Scientist: The target here is the protein-export protein SecB from a Porticoccaceae bacterium. The site is chemically mixed: a strand with backbone groups open to pairing, a greasy helix beside it, and charged side chains close to both. A small binder has to satisfy all three at once. These are the two chains.
Target: MADTEGNDQNPAVDQTPEEPSFSPQRLYLKDLSFETPKGTALFLRQWEPKIQQDLSTTSSKLGNDLFEVALRITITVKQEEDVLYLIEAEQGGIFKITGLSDQQLSQVLNTTCPNILFPYAREIIDSTVTKASFPPIMLPPVNFDSLFIAAVNKAKSDESAMAVQEENPVAH
Starting binder: MTIEEIREKLIEELKENDEPKAYKTEDEIIYAFPLIENGNDIYVFIYIDPDDGRIDIYIRIELN

Here is the predicted structure of the unmutated complex.
């Protein structure tokens, strides 16, 4: 039986491509907290709150082409210097990702993955605050794609910002 | 300064002057810039690891 050892004239760097692949493996709630610091008396007040929303995306490599991405959403509802309630949800997912360059991987981890996680976190926040007799927040959609593009463009256009020197926070 | 304190300081600076800001700590480089989307003020924070270039994103939205 003949061997299949082919002789390749030019082993080009891009001639060993892995096929790109993206597969969510598991989605799960990592953490949920809900607090009403003022207690029951706040229900007697007029409802005129200001809402602050904080989102944070983190990722870590687990090995074997597996990555965990976690989306943390914190909602702080305030009125007249009082925190009426605070809710924080951390939604996680494990994703199997192969065949991407480092730039493509960074994009998927910061766009596709949080896009998948966001509606799960939004649902848990809205259902939890509703169970506490508060109006649902109806979190606005987040354009993770636009945010990532802006981040990459800023990093590329400011080469001095990649230097190891401490800079003045007002950069102009 | 804690990272939270840095973010609050940068937000106040962006409210006075909306040009992007940069801040360097011992561990990371932080870029901050404002956006407006659907009438809401958004502040984007980009954390870059200077050793490997990894990016983490933090978003503050002030709902109207």
């Amino acid at each position: 039986m003949a061997d299949t050892e082919g002789n390749d004239q030019n082993p080009a760097v891009d001639q060993t491509p892995e096929e790109p692949s993206f597969s969510p493996q598991r989605l799960y709630l990592k953490d949920l907290s809900f607090e009403t610091p003022k207690g029951t008396a706040l229900f007697l007040r007029q409802w005129e709150p200001k809402i602050q929303q904080d989102l944070s995306t983190t990722s870590s490599k687990l090995g074997n082409d597996l990555f965990e991405v976690a989306l943390r959403i914190t909602i702080t509802v305030k009125q007249e210097e009082d925190v009426l309630y605070l809710i924080e949800a951390e939604q996680g997912g494990i994703f199997k990702i192969t065949g991407l360059s480092d730039q493509q991987l960074s994009q998927v981890l910061n766009t596709t993955c949080p896009n998948i996680l966001f509606p799960y976190a939004r649902e848990i926040i809205d259902s939890t605050v509703t169970k506490a007799s508060f109006p649902p927040i109806m979190l606005p959609p987040v354009n993770f794609d636009s945010l990532f593009i802006a981040a990459v463009n800023k990093a590329k256009s400011d080469e001095s910002a990649m230097a190891v020197q401490e800079e003045n926070p007002v950069a102009h | 300064m804690t990272i939270e304190e840095i973010r609050e300081k940068l937000i106040e600076e962006l409210k006075e002057n909306d040009e992007p800001k940069a801040y360097k700590t011992e561990d990371e480089i932080i870029y901050a810039f404002p956006l407006i989307e659907n009438g809401n003020d958004i502040y984007v924070f980009i954390y870059i690891d200077p050793d490997d270039g990894r990016i983490d994103i933090y978003i503050r939205i002030e709902l109207n």

Colleague: The structures are modelled, and every effect on binding we discuss comes from a computed interface score; nothing here has been measured at the bench. In the starting model, the binder's last strand, roughly Arg54 to Leu63, lies along the target's strand from Ile51 to Ser59. Each candidate is compared with the working design, which changes only when a candidate is predicted to do better.

Scientist: Take isoleucine 55 to histidine, isoleucine 57 to serine and arginine 60 to tyrosine. Ile55 only grazes the target's Asn110. Ile57 pairs through its backbone with the target's Thr57 and packs on its Phe148, while Arg60 forms a salt bridge with the target's Asp54. Is this candidate expected to keep, gain or lose binding?

Colleague: Likely to lose binding, and by a large margin in the prediction. The working design stays. The new side chains can't be placed reliably, so their contacts can't be read. Small, polar serine probably makes a poor partner for Phe148, but the three mutations aren't separated.

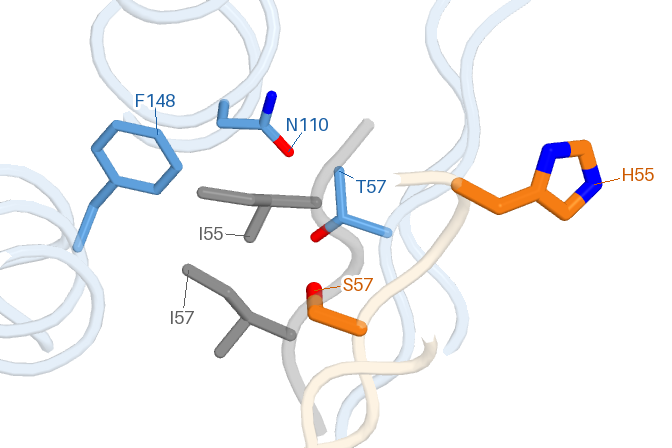
Close-up of isoleucine 57 to serine and isoleucine 55 to histidine, with the old side chains gray, the new ones orange, and the target's Thr57, Asn110 and Phe148 blue. In every panel, a dashed line is a polar contact in that particular model; the text counts only contacts that most of the models share.

Scientist: How do arginine 54 to lysine and isoleucine 57 to leucine alter the way the binder recognises the target? Arg54 hydrogen-bonds to the backbone of the target's Ser59, and Ile57 has the contacts just described.

Colleague: Predicted recognition improves, so both mutations enter the working design. Lys54 keeps the hydrogen bond and also packs on Ser59. Leu57 keeps its backbone pairing with Thr57 and touches the target's Asn110 as well as Phe148. Leucine's different shape may fit better there, though the gain belongs to the pair.

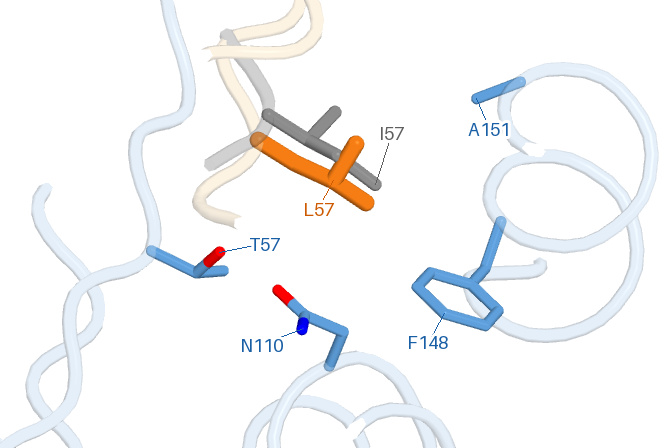
Close-up of isoleucine 57 to leucine, with the target's Thr57, Asn110, Phe148 and Ala151.

Scientist: Lysine 9 to valine, aspartate 56 to asparagine, leucine 57 to alanine: good idea or bad idea for binding? Lys9 hydrogen-bonds to the target's Gln165, Asp56 packs on its Thr58, and Leu57 sits against Asn110 and Phe148.

Colleague: Bad idea; predicted binding drops sharply, and the working design stands. Val9 finds no lasting contact and Asn56 makes only slight ones. Ala57 still pairs with Thr57 but no longer packs on Asn110 or Phe148. Alanine is probably too small to fill that space, although three mutations share the loss.

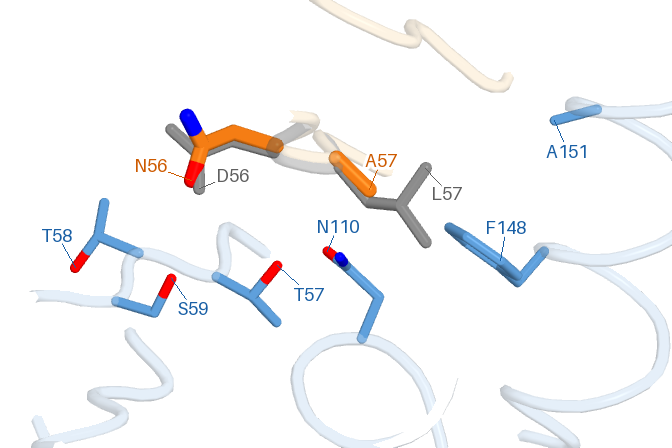
Close-up of leucine 57 to alanine and aspartate 56 to asparagine, with the target's Thr57, Thr58, Ser59, Asn110, Phe148 and Ala151.

Scientist: What's the effect of phenylalanine 33 to aspartate with arginine 60 to tyrosine? Phe33 packs on the target's Ala150, Ala151 and Lys154; Arg60 packs on Gln52 and Asp54 and holds the salt bridge to Asp54.

Colleague: Negative, strongly so in the prediction; neither mutation is kept. Asp33 gains a salt bridge to Lys154 but loses both alanines. Tyr60 hydrogen-bonds to Gln52 and still packs on Asp54, without the salt bridge. Putting a charge where a greasy ring sat likely costs more than the new salt bridge returns, but Tyr60 may contribute too.

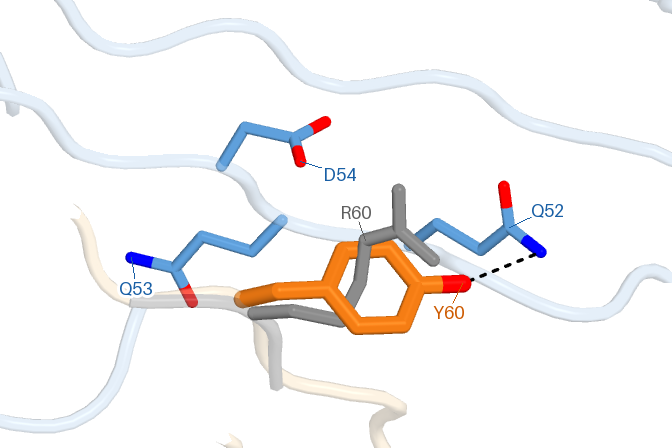
Close-up of arginine 60 to tyrosine, with the target's Gln52, Gln53 and Asp54.

Scientist: Next, lysine 24 to tyrosine, phenylalanine 33 to leucine and aspartate 56 to leucine. Lys24 pairs through its backbone with the target's Gln165 and Glu167 and packs on Glu166. Phe33 and Asp56 are as before. Would this keep, gain or lose binding?

Colleague: Likely to lose binding, by the prediction, so the working design is unchanged. Tyr24 moves to the target's Met162, Leu33 keeps only Ala151, and Leu56 has just faint contacts. Losing lysine's positive charge beside Glu166 may hurt, but the mutations can't be told apart.

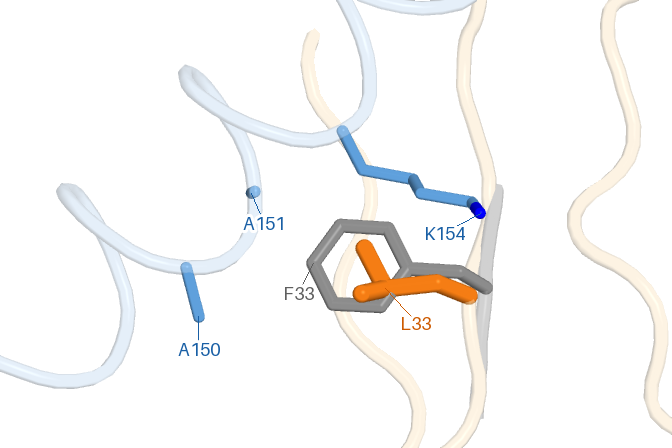
Close-up of phenylalanine 33 to leucine, with the target's Ala150, Ala151 and Lys154.

Scientist: How do tyrosine 23 to phenylalanine, glutamate 26 to alanine and tyrosine 58 to leucine alter recognition? Tyr23 packs on the target's Gln165 and Glu167, Glu26 has no stable contact, and Tyr58 packs on Asp54 and Ser56 with a hydrogen bond to Asp54.

Colleague: Predicted recognition worsens, and the candidate is dropped. Phe23 loses its contacts, Ala26 still has none, and Leu58 keeps only Ser56. Leucine has neither the ring nor the hydroxyl that tyrosine offers, which may explain part of the loss.

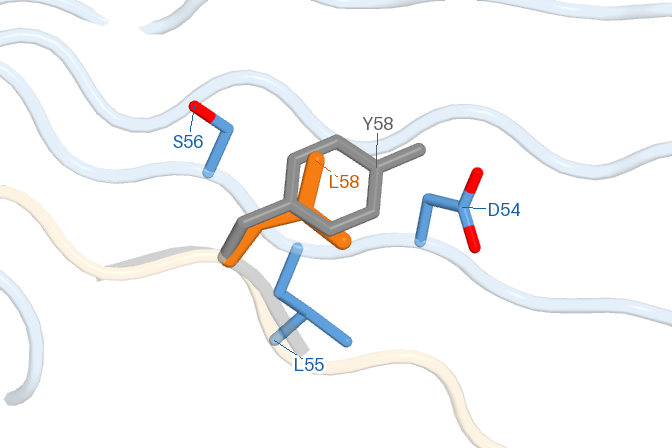
Close-up of tyrosine 58 to leucine, with the target's Asp54, Leu55 and Ser56.

Scientist: Phenylalanine 33 to leucine again, now with leucine 57 to lysine: good idea or bad? Phe33 lies on the alanines and Lys154, Leu57 on Asn110 and Phe148.

Colleague: Bad idea; the predicted drop is large, and the working design holds. The model is too unsure of this complex to show new contacts. A charged lysine is probably a poor match for greasy Phe148, though Leu33 came along with it.

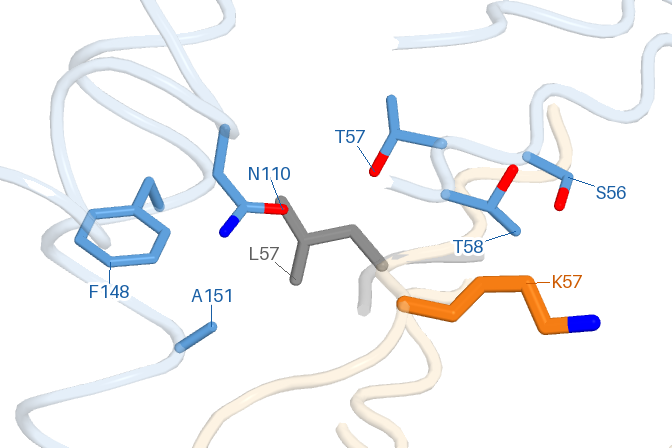
Close-up of leucine 57 to lysine, laid onto the earlier design's pose, with the target's Ser56, Thr57, Thr58, Asn110, Phe148 and Ala151.

Scientist: What do glutamate 26 to asparagine, isoleucine 59 to valine and leucine 63 to glutamine do? Glu26 is free of the target. Ile59 pairs with the target's Leu55 and packs on Phe144 and Leu147; Leu63 pairs with and packs on Ile51.

Colleague: Neutral, as predicted, so the working design is left alone. Asn26 just brushes Glu167. Val59 keeps the pairing and Leu147 but gives up Phe144, and Gln63 keeps both its contacts. Valine is smaller but still greasy, which may be why the change is tolerated.

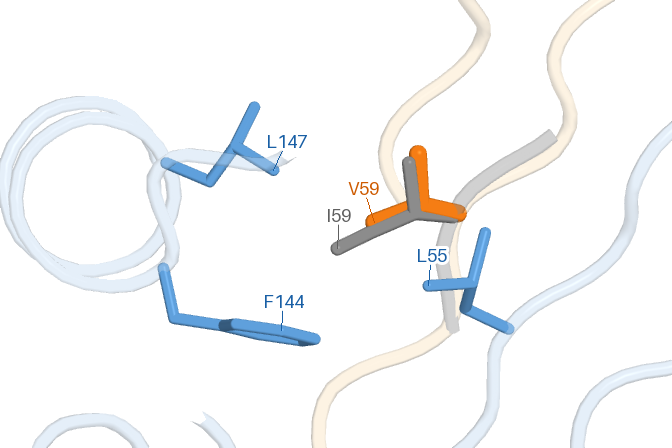
Close-up of isoleucine 59 to valine, with the target's Leu55, Phe144 and Leu147.

Scientist: Consider isoleucine 46 to leucine, leucine 57 to arginine and leucine 63 to glutamate. Ile46 packs on the target's Ala151, and the two leucines are as described. Keep, gain or lose?

Colleague: Likely to lose binding, with a large predicted fall; nothing carries over. The binder settles in a different pose. Leu46 meets Leu147, Glu63 barely reaches the target's Lys50, and Arg57 gives up Thr57 and Phe148 for a salt bridge with Asp54. Arginine's charge probably favors Asp54 over the greasy patch, but the three mutations act together.

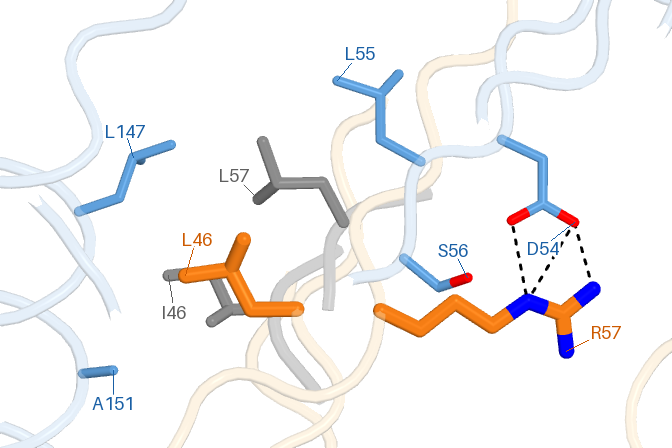
Close-up of leucine 57 to arginine and isoleucine 46 to leucine, the old binder laid onto the new pose, with the target's Asp54, Leu55, Ser56, Leu147 and Ala151.

Scientist: How do isoleucine 29 to tyrosine, isoleucine 46 to leucine and tyrosine 58 to phenylalanine alter recognition? Ile29 has no stable contact, Ile46 packs on Ala151, and Tyr58 has its ring and hydrogen bond at Asp54.

Colleague: Predicted recognition improves, and all three join the working design. Tyr29 packs on the target's Val164, and Leu46 reaches Val152 as well as Ala151. Phe58 still packs on Asp54 and Ser56, without the hydrogen bond. Elsewhere, the binder's Tyr31 gains hydrogen bonds to Asp158 and to the backbone of Lys154. The ring at 58 may matter more than its hydroxyl, but no mutation is tested alone.

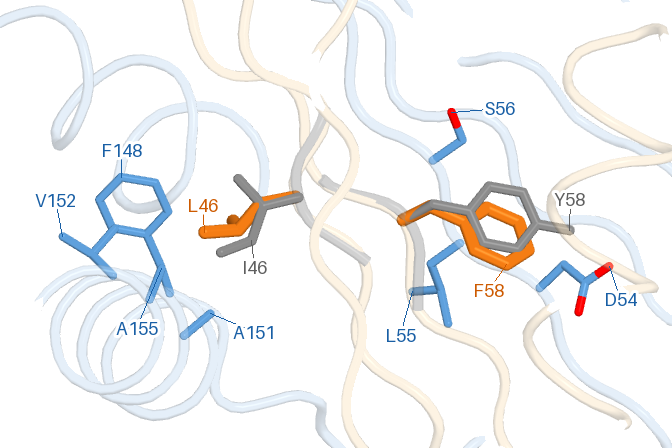
Close-up of tyrosine 58 to phenylalanine and isoleucine 46 to leucine, with the target's Asp54, Leu55, Ser56, Phe148, Ala151, Val152 and Ala155.

Scientist: Lysine 54 to leucine and isoleucine 61 to tyrosine: good or bad? Lys54 hydrogen-bonds to the backbone of Ser59; Ile61 pairs with and packs on the target's Gln53.

Colleague: Bad idea; predicted binding drops, and the working design remains. Leu54 packs on Ser59 and the target's Lys61 but cannot make the side-chain hydrogen bond. Tyr61 keeps Gln53 and adds Leu55. The lost polar contact at 54 is a plausible cause, not an isolated one.

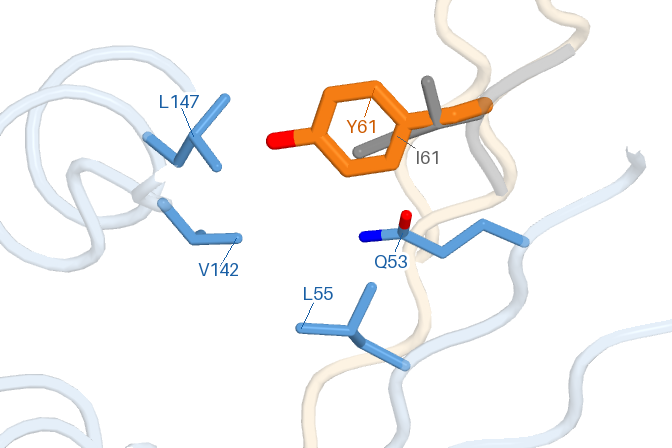
Close-up of isoleucine 61 to tyrosine, with the target's Gln53, Leu55, Val142 and Leu147.

Scientist: Leucine 14 to isoleucine, alanine 22 to serine and isoleucine 55 to proline? Leu14 touches nothing lasting. Ala22 pairs with Gln165 and packs on Met162 and Val164. Ile55 packs on Phe148, and its backbone hydrogen-bonds to Asn110.

Colleague: Negative, in the prediction; the candidate is set aside. Ile14 remains without contact and Ser22 loses all of Ala22's. Pro55 keeps both of its partners and adds the target's Ser106. The contacts don't show which mutation is responsible.

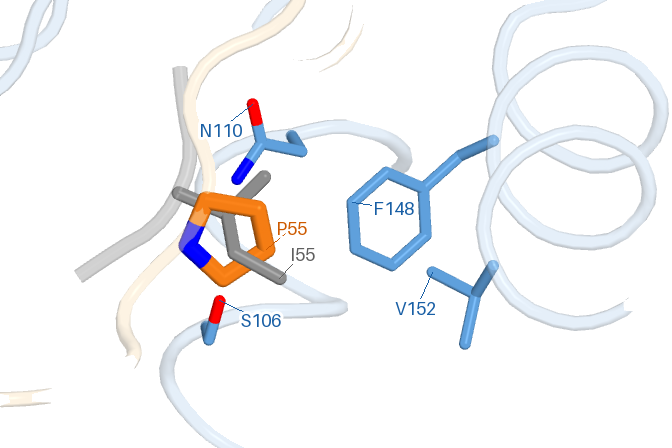
Close-up of isoleucine 55 to proline, with the target's Ser106, Asn110, Phe148 and Val152.

Scientist: Alanine 22 to serine returns, with alanine 32 to glycine and leucine 35 to threonine. Ala22 has the contacts just listed, Ala32 has none, and Leu35 grazes Leu147. Keep, gain or lose?

Colleague: Likely to gain binding, by the prediction, and all three are carried forward. Yet Ser22 and Gly32 have no stable contact, and Thr35 only grazes Leu147. The gains lie elsewhere: Phe33 regains Ala150, Val44 packs on Leu147, and Leu46 reaches Phe148. The mutated residues' own contacts don't explain the result.

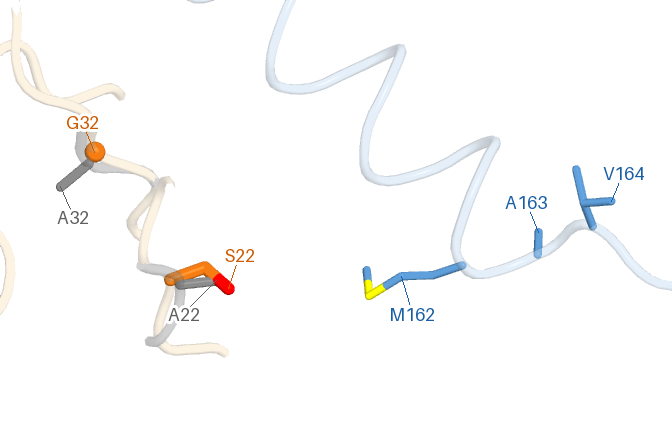
Close-up of alanine 22 to serine and alanine 32 to glycine, with the target's Met162, Ala163 and Val164.

Scientist: How do glutamate 37 to histidine, aspartate 56 to glutamine and arginine 60 to histidine alter recognition? Glu37 skims Asn143, Ser146 and Leu147, Asp56 packs on Thr57 and Thr58, and Arg60 packs on Gln52 and bridges to Asp54.

Colleague: Predicted recognition worsens, so the working design stays. His37 loses contact and Gln56 keeps only Thr58. His60 packs on Gln52 but has a hydrogen bond to Asp54 instead of the salt bridge. Weaker charge pairing at 60 may contribute, alongside the other two changes.

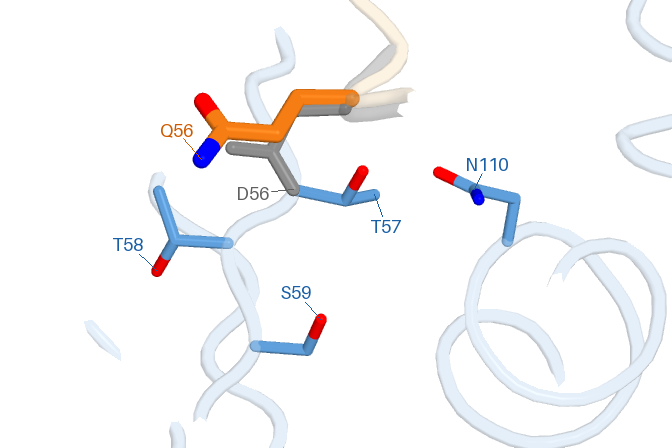
Close-up of aspartate 56 to glutamine, with the target's Thr57, Thr58, Ser59 and Asn110.

Scientist: Phenylalanine 33 to leucine with leucine 46 to isoleucine: good or bad? Phe33 packs on Ala150, Ala151 and Lys154; Leu46 on Phe148, Ala151 and Val152.

Colleague: Neither, really. Predicted binding holds steady, and the working design is kept. Leu33 loses only Ala150, and Ile46 only Phe148. Both replacements are still greasy, which probably suits these surfaces.

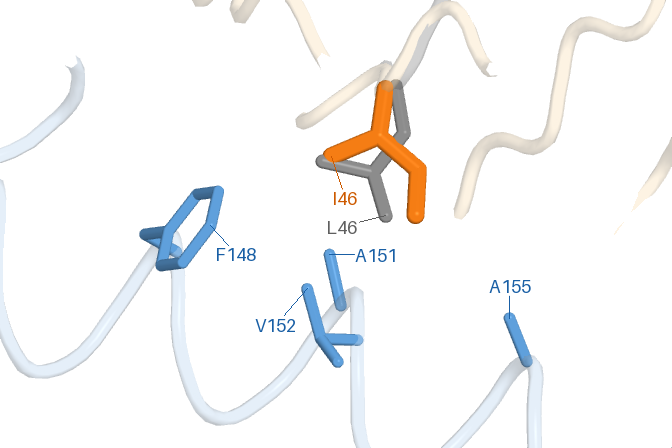
Close-up of leucine 46 to isoleucine, with the target's Phe148, Ala151, Val152 and Ala155.

Scientist: Tyrosine 29 to leucine, lysine 54 to glutamine and isoleucine 59 to tyrosine? Tyr29 barely meets the target's Glu159, Lys54 holds Ser59, and Ile59 pairs with Leu55 and packs on it, Phe144 and Leu147.

Colleague: Negative, in the prediction, and none is kept. Leu29 packs on Met162 and Val164, Gln54 keeps the hydrogen bond but not the packing, and Tyr59 retains every contact. The binder shifts, however, and Phe33, Val44 and Leu46 each lose a greasy contact. Tyrosine's extra bulk at 59 could be behind the shift, but that is unproven.

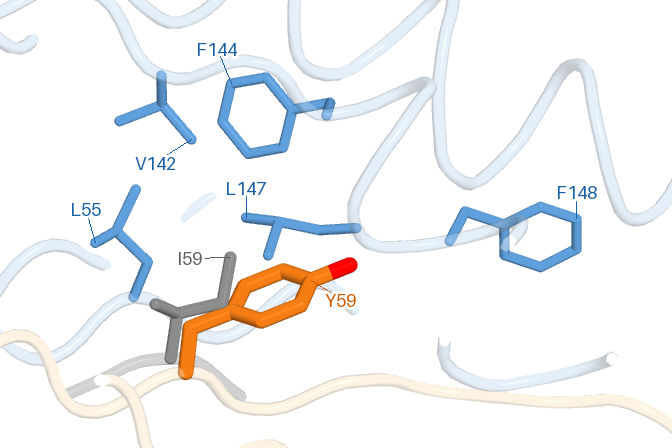
Close-up of isoleucine 59 to tyrosine, with the target's Leu55, Val142, Phe144, Leu147 and Phe148.

Scientist: And phenylalanine 33 to methionine with glutamate 37 to aspartate? Phe33 has its usual three partners, and Glu37 only light contacts. Keep, gain or lose?

Colleague: Likely to keep it, by the prediction, with no reason to replace the working design. Met33 stays on Ala151 and Lys154 but leaves Ala150; Asp37 touches nothing lasting. Methionine is also large and greasy, which may be why it serves.

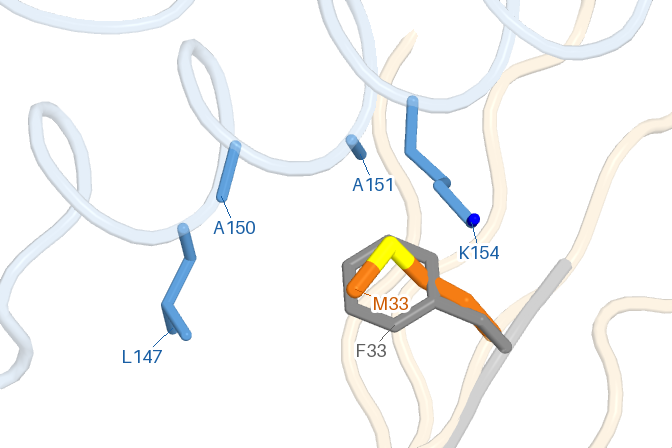
Close-up of phenylalanine 33 to methionine, with the target's Leu147, Ala150, Ala151 and Lys154.

Scientist: Which design stands at the end?

Colleague: The one formed when serine 22, glycine 32 and threonine 35 came in, on top of the two earlier sets. It is predicted to bind far better than the start.
Final binder: MTIEEIREKLIEELKENDEPKSYKTEDEYIYGFPTIENGNDIYVFLYIDPDDGKIDLFIRIELN

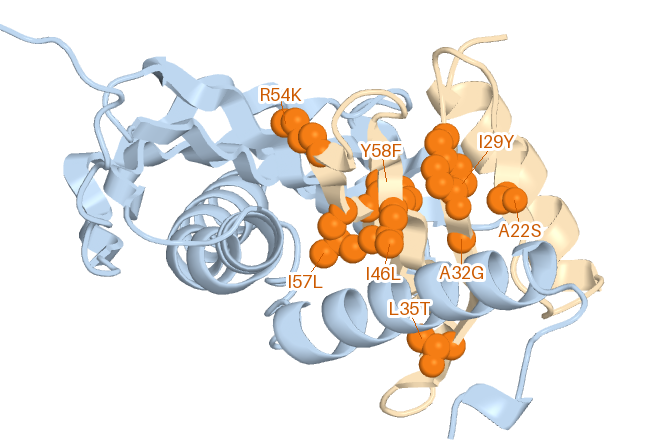
The whole final complex, with the target pale blue, the binder pale orange, and the side chains that differ from the start shown as orange spheres.

Scientist: So what does this target want from a binder?

Colleague: The predictions favor a strand that pairs with the target's edge from Ile51 to Thr57, with the right side chain at each step. Position 57 gives the most consistent signal: leucine is favored against Phe148, while serine, alanine, lysine and arginine all appear in candidates with large predicted losses, though never alone. Position 33 wants a greasy side chain over Ala151; leucine and methionine can stand in for phenylalanine, but aspartate is best avoided. Leucine or isoleucine suits 46.

At 60, arginine can bridge to Asp54, and candidates with tyrosine or histidine there all fare worse. At 58, an aromatic ring looks better than leucine. Lysine suits 54, beside Ser59. Position 59 tolerates valine, while tyrosine there comes with a shifted pose. Aspartate 56 is worth keeping, since every candidate that replaces it loses, always in company. Serine 22 appears in both a losing and a winning set, so it supports no rule by itself.